# Substitutions in a minibinder against a Phaeodactylibacter xiamenensis protein

The target is the secretion system C-terminal sorting domain-containing protein of Phaeodactylibacter xiamenensis.

Target sequence: MNCFHQDDMVEWQLGDCMLTNTKTEEVPAEAITCYPNPATDALFLFTTRDHLIDRVAIFNLGGRPIAETILQGGQPLSVRELSKGIYAVTVIFEDGAVGRTKFVKQ

Starting binder: SQYVDALIEFADHVEAELIEMIEEGEESVSEETRNKMLNLLRYAANFFGDEELYREYKRKIESAKTPKEAREVLQEIKRILEEYKRRN

All structures and binding effects described here are computed, and however believable, none has been measured.

## Step 1: F10V, N39W, Y43I

Binder F10 rests on target Y35 and F46. Binder N39 and Y43 also touch target F46 and hydrogen-bond to the backbone of target T47 and L45, respectively. Replacing all three is predicted to destabilize the complex. No reliable pose emerges, perhaps because two aromatic contacts go while a bulky ring crowds position 39.

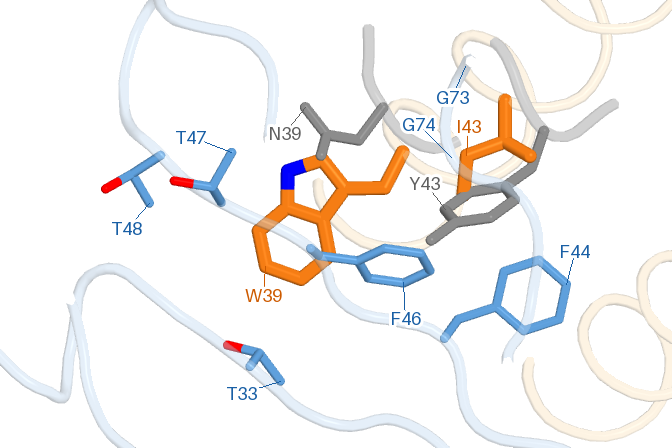
Y43I and N39W near target F44, F46 and T47, with old side chains gray, new ones orange and target residues blue. Each close-up shows one of several predicted models, with close polar atoms joined by dashes; the description keeps to bonds found in a majority of the models.

## Step 2: L7R, F10L, R42N

Binder L7 touches target F44, F10 meets target Y35 and F46, and R42 lies against target G74. Predicted affinity is lower, and the binder's placement is uncertain. A charge at 7 and an aliphatic group at 10 may suit the target's rings poorly.

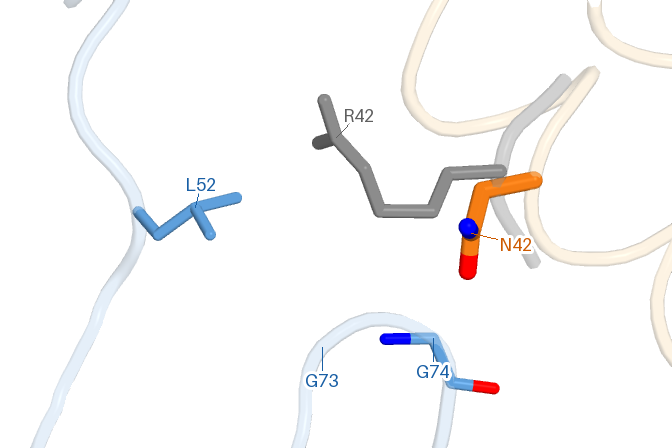
R42N near target L52, G73 and G74, with the variant laid onto the earlier pose.

## Step 3: E32D, R42E, N46D

Binder E32 touches target T48, while R42 and N46 contact target G74, N46 through a hydrogen bond to its backbone. The variant is expected to be a weaker binder. It has no dependable pose, though added negative charge could be unwelcome on a face bearing target D50.

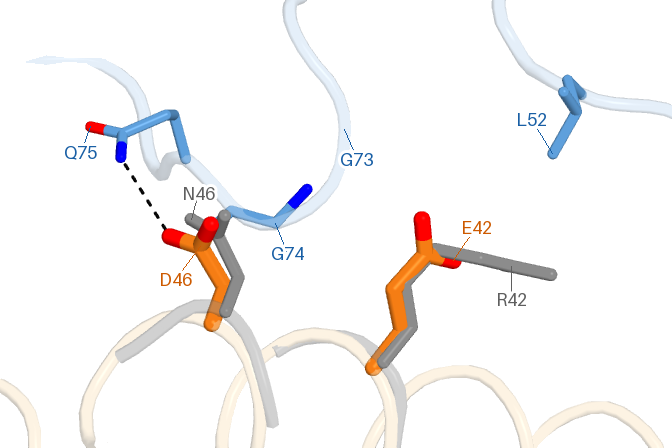
N46D and R42E near target L52, G73, G74 and Q75.

## Step 4: L7Y, F10H, E32R

Binder L7 and F10 cover the target's aromatic patch of Y35, F44 and F46, and binder E32 meets target T48. The combination is computed to be unfavorable. Without a trustworthy pose, one can only suspect that more polar groups cover this patch less well.

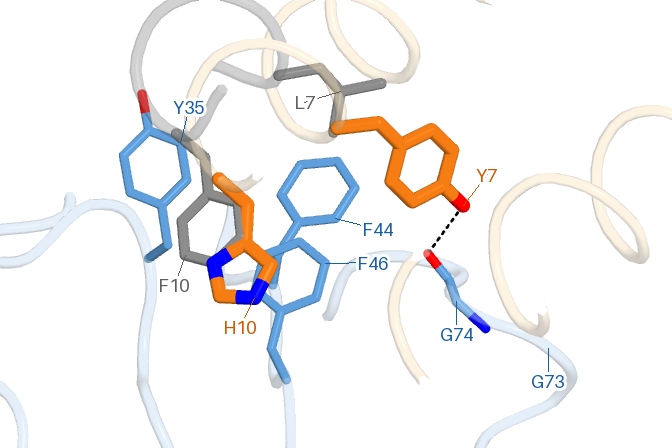
L7Y and F10H near target Y35, F44 and F46.

## Step 5: E9D, N39G

Binder E9 touches and hydrogen-bonds to target Y35, while N39 contacts target F46 and the T47 backbone. The pair is predicted to stabilize the complex greatly and becomes the baseline.

D9 makes a backbone hydrogen bond with target Y35, and G39 only grazes the target. The binder shifts: L7 moves from target F44 to F46, F10 reaches target T33, and R42 reaches target R49. Shorter side chains may let the helices settle differently, but neither substitution is tested alone.

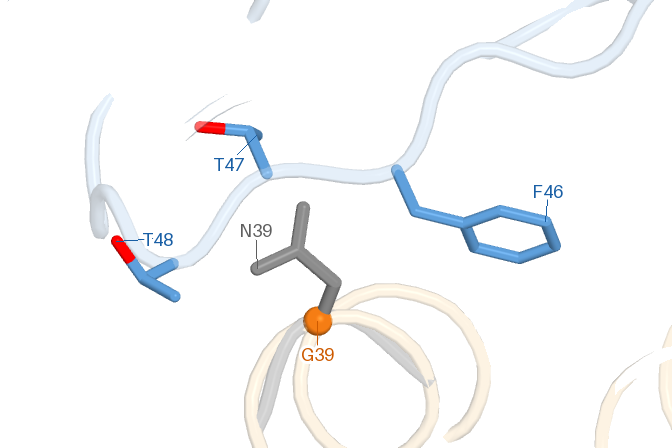
N39G near target F46, T47 and T48, with the old binder laid onto the new pose.

## Step 6: D9E, N46Y

Binder D9 has its backbone hydrogen bond with target Y35, and N46 now just brushes target L52. With these substitutions, predicted affinity is much lower. E9 again touches target Y35, and binder Y46 meets target G74 and Q75. The pose shifts and sheds contacts gained in step 5, but these contacts do not clearly explain so large a drop.

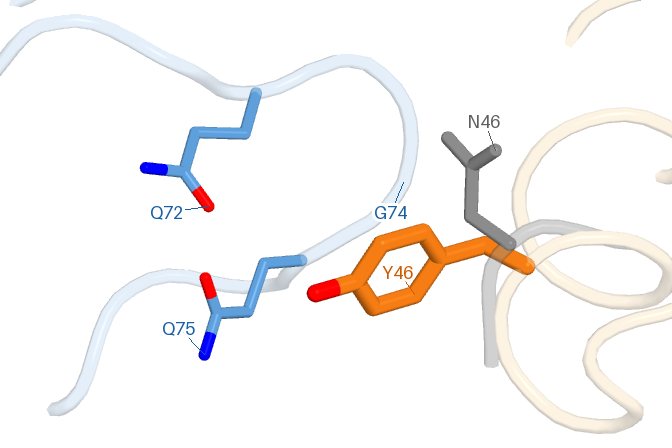
N46Y near target Q72, G74 and Q75, with the old binder laid onto the new pose.

## Step 7: D9E, E31K, R42E

Binder D9 bonds to target Y35, E31 has no lasting contact, and R42 touches target R49 and forms a salt bridge with target D50. The set is computed to be unfavorable. K31 takes over the bridge, E42 moves to target G73 and G74, and binder H13 leaves target Y35. Either restoring E9 or reversing the charge at 42 may outweigh the new bridge.

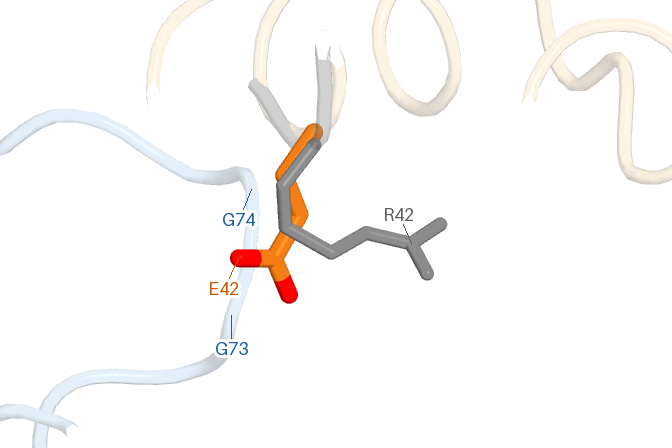
R42E near target G73 and G74, with the old binder laid onto the new pose.

## Step 8: K36L, Y43A

Binder K36 touches target T33. Y43 lies across target F44, F46 and G74, hydrogen-bonding to the G74 backbone. A far weaker binder is expected, and no credible pose is found. Alanine supplies neither tyrosine's broad surface nor its hydroxyl, the likelier cause.

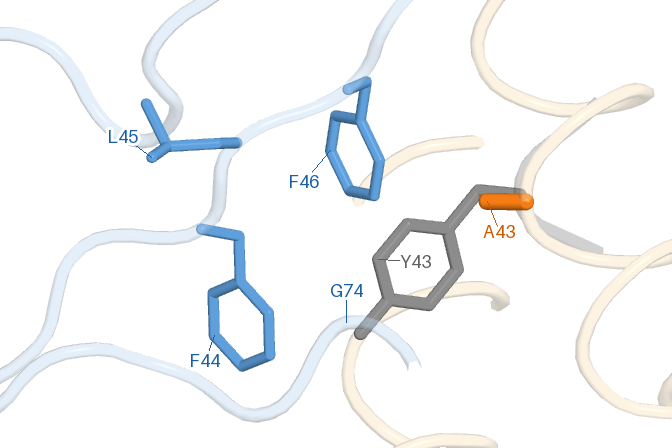
Y43A near target F44, L45, F46 and G74.

## Step 9: Y3K, E26M

Binder Y3 rests on target P76, and loop residue E26 has no steady partner. Predicted affinity is essentially unchanged, so the baseline stays. K3 skims target F44 and P76, and M26 remains unengaged, suggesting that the ring at 3 is dispensable.

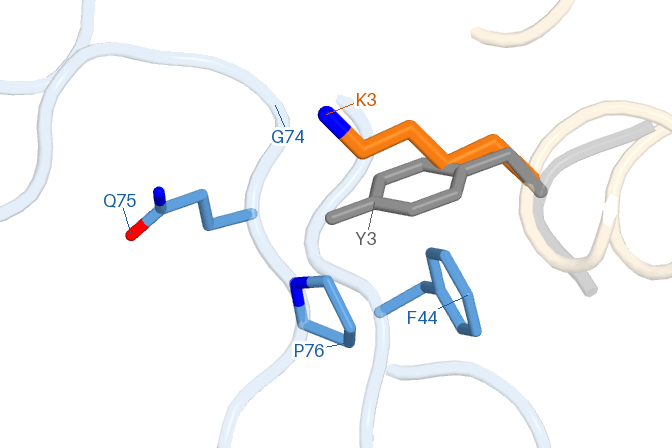
Y3K near target F44, G74, Q75 and P76.

## Step 10: Y3F, L38S, Y43H

Binder Y3 touches target P76, L38 grazes target T47 and T48, and Y43 spans target F44, F46 and G74. These changes are predicted to destabilize the complex severely, leaving its arrangement uncertain. Histidine may be too short and polar to replace Y43, and serine could weaken the helix.

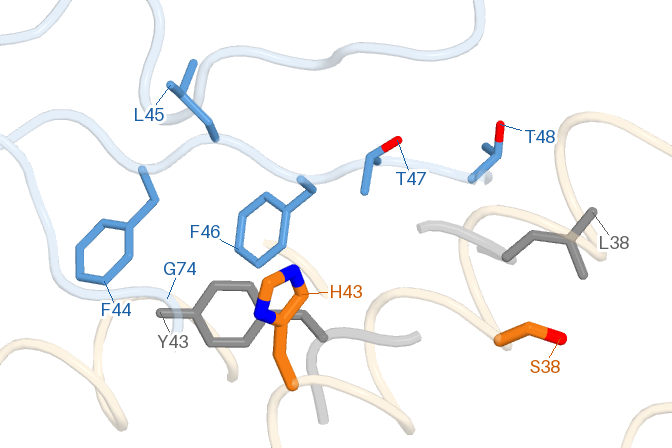
Y43H and L38S near target F44, F46, T47, T48 and G74.

## Step 11: K36M, L40R, Y54F

Binder K36 meets target T33, L40 lightly contacts target F46, and Y54 hydrogen-bonds to target D50. The result is computed to be highly unfavorable, with no reliable pose. Arginine may bring charge into a hydrophobic spot, and phenylalanine lacks the hydroxyl that reaches D50.

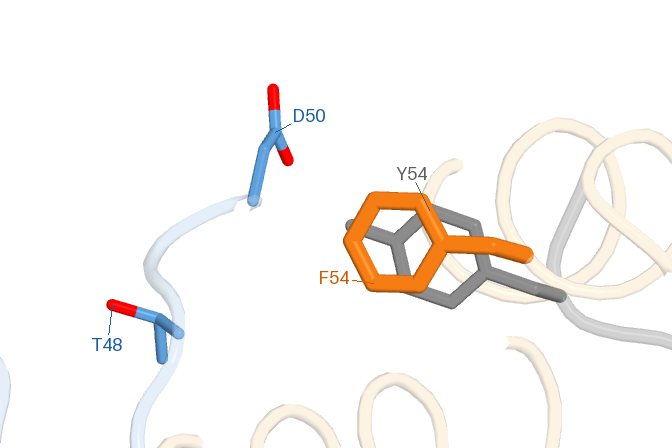
Y54F near target T48 and D50.

## Step 12: E31N, N46V, Y54N

Binder E31 has no stable partner, N46 brushes target L52, and Y54 bonds to target D50. Predicted affinity is far lower, and the binder cannot be placed with confidence. Losing Y54 again could matter, as could valine's poor fit to helices.

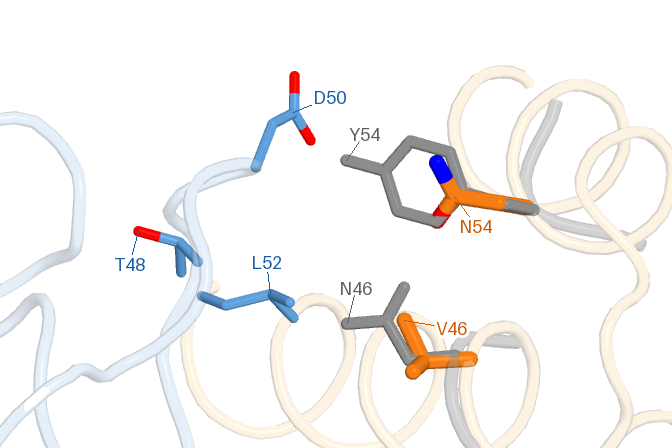
N46V and Y54N near target T48, D50 and L52, with the variant laid onto the earlier pose.

## Step 13: Y3F, H13L, G39F

Binder Y3 contacts target P76, H13 leans on target Y35, and G39 lies close to target F46, T47 and T48. This variant is expected to be a much weaker binder. Its pose is unresolved, but a large ring at 39 plausibly obstructs close approach, as suspected for tryptophan.

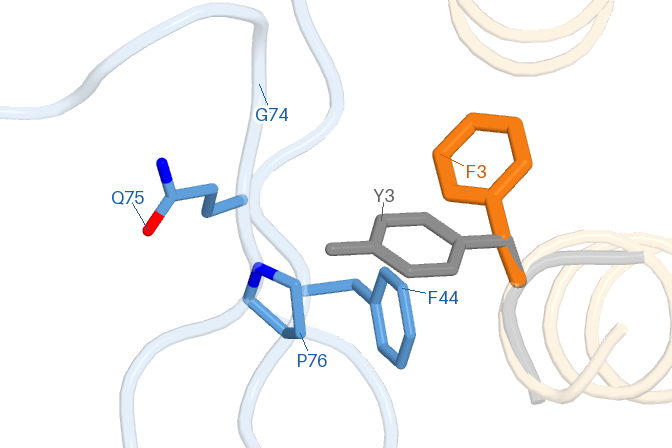
Y3F near target F44, G74, Q75 and P76, with the variant laid onto the earlier pose.

## Step 14: H13Y, G39D

Binder H13 touches target Y35, and G39 grazes target F46 through T48. The pair is computed to be strongly unfavorable. Y13 loses steady contact, while D39 recovers the original asparagine's contacts with target F46 and the T47 backbone. The pose shifts, suggesting that room at 39 may be worth more than that hydrogen bond.

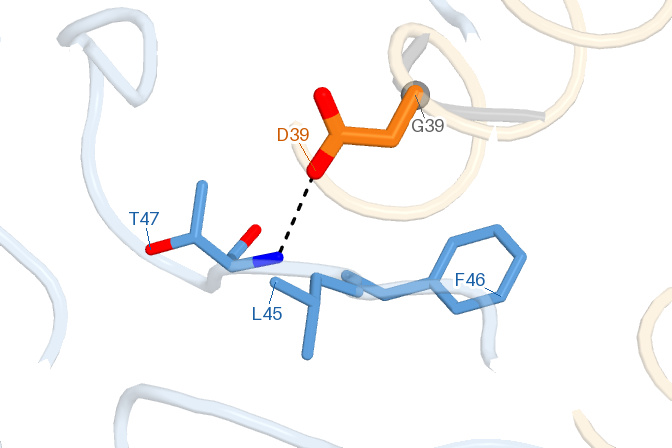
G39D near target L45, F46 and T47, with the old binder laid onto the new pose.

## Step 15: Y3K, K36L, N46Y

Binder Y3 touches target P76, K36 touches target T33, and N46 only skims target L52. Together the substitutions are predicted to stabilize the complex, and all three enter the baseline.

In a shifted pose, K3 meets target A42, L36 meets target T47 and T48, and binder Y46 covers target G74, Q75 and P76. The added nonpolar contact probably helps. K36L and N46Y each appeared in an unfavorable variant earlier, so a combination's outcome need not apply to each member.

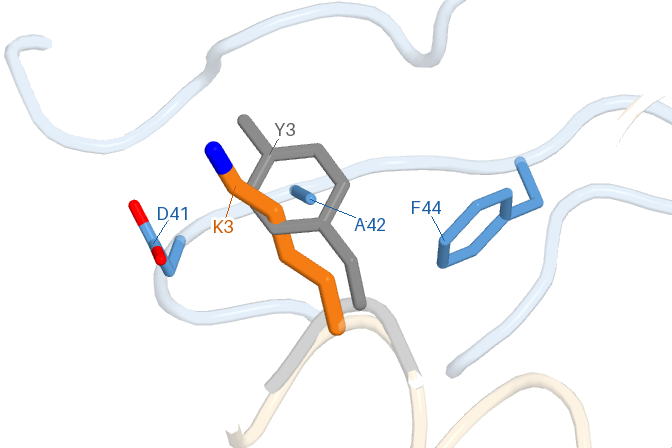
Y3K near target D41, A42 and F44, with the old binder laid onto the new pose.

## Step 16: Q2E, L40V

Binder Q2 grazes target T40, and L40 now sits against target F46. The computed effect is about neutral, and neither change is kept. E2 approaches the like charge of target D41 and V40 largely withdraws from F46, but binder L7 gains contact with that ring, perhaps compensating.

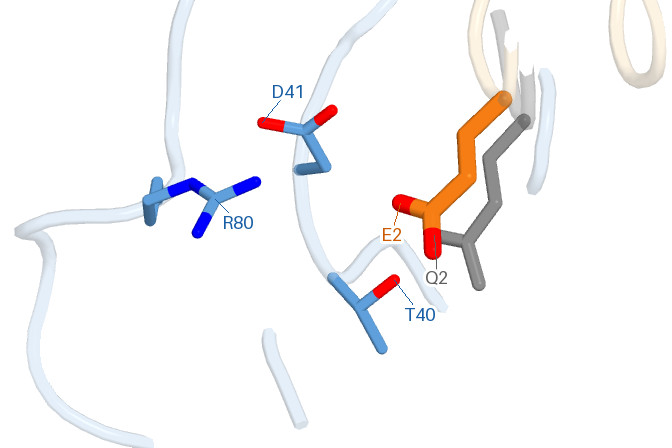
Q2E near target T40, D41 and R80.

## Step 17: F10Y, F47I

Binder F10 lies on target Y35 and F46, and binder F47 on target F44 and P76. Changing both is predicted to destabilize the complex sharply. No convincing pose results; a hydroxyl at 10 and a lost ring at 47 may both spoil the hydrophobic fit.

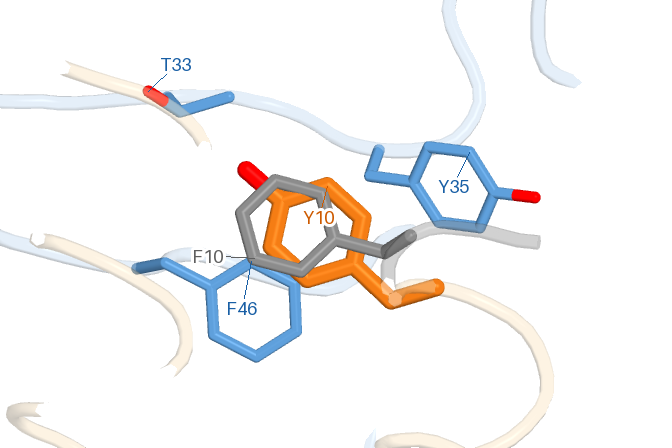
F10Y near target T33, Y35 and F46.

## Step 18: F10Y, E32H, N35Y

Binder F10 touches target Y35 and F46, E32 touches target T48, and N35 hydrogen-bonds to the backbone of target T48 and R49. The variant is expected to be a weaker binder. All three positions keep their neighbors, but the new tyrosine at 35 makes neither backbone bond, a likely cost. F10Y may contribute too.

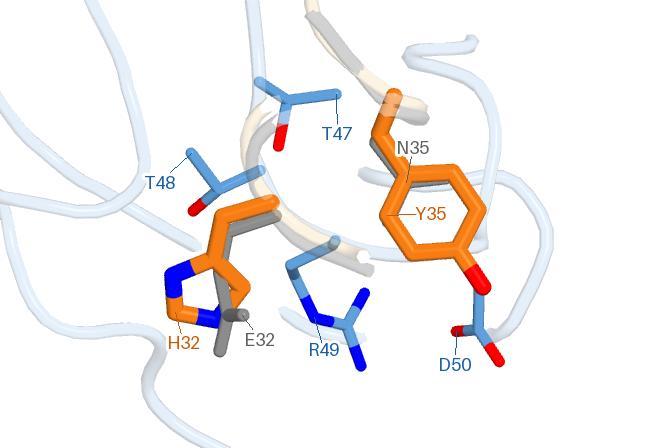
N35Y and E32H near target T47, T48, R49 and D50.

## Step 19: E31K, L40I, Y46G

Binder E31 grazes target T48, L40 touches target F46, and Y46 covers target G74 through P76. Predicted affinity is higher, and all three substitutions are kept.

K31 forms a salt bridge with target D50, I40 stays on target F46, and G46 makes a backbone hydrogen bond with target Q75. Binder N35 also gains a hydrogen bond to D50, and binder K3 and L7 reach target F44 and F46, respectively. Charge pairing, this time with R42 retained, plausibly helps, though no substitution is isolated.

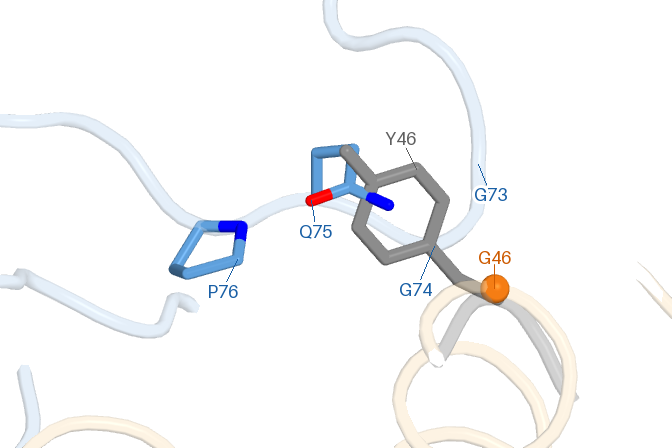
Y46G near target G73, G74, Q75 and P76.

## The final design

The best design carries Y3K, E9D, E31K, K36L, N39G, L40I and N46G. It is expected to be a far stronger binder than the start, and its interface is modelled with confidence.

Final binder: SQKVDALIDFADHVEAELIEMIEEGEESVSKETRNLMLGILRYAAGFFGDEELYREYKRKIESAKTPKEAREVLQEIKRILEEYKRRN

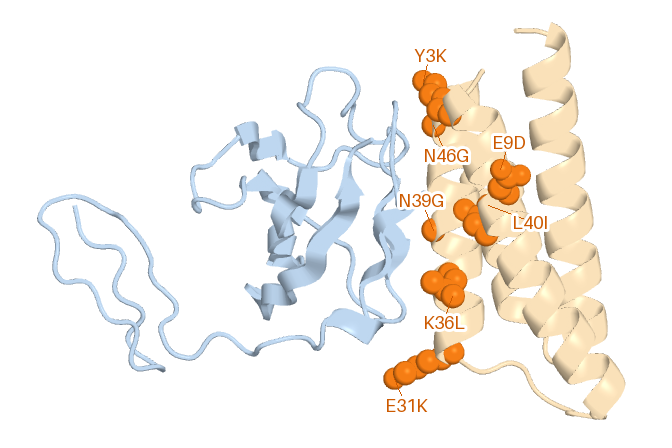
The final complex, with the target pale blue, the binder pale orange and side chains that differ from the start as orange spheres.

## What this target wants

The predictions favor hydrophobic cover for target Y35, F44, F46 and P76, supplied by binder L7, F10, I40, Y43 and F47, with D9 and H13 beside target Y35. Every variant replacing F10 or Y43 has lower predicted affinity, although each carries other changes.

Around target T48 through D50, they favor binder L36 for nonpolar contact, N35 for backbone hydrogen bonds and K31 for a salt bridge, with R42 and Y54 retained. Glycine appears to suit binder position 39, while position 46 accommodates glycine or, in some settings, tyrosine.

They disfavor bulky or acidic side chains at binder position 39, charge at 7 or 40, an acid at 42 and a return to glutamate at 9. Because the substitutions come in groups, each of these preferences remains an inference.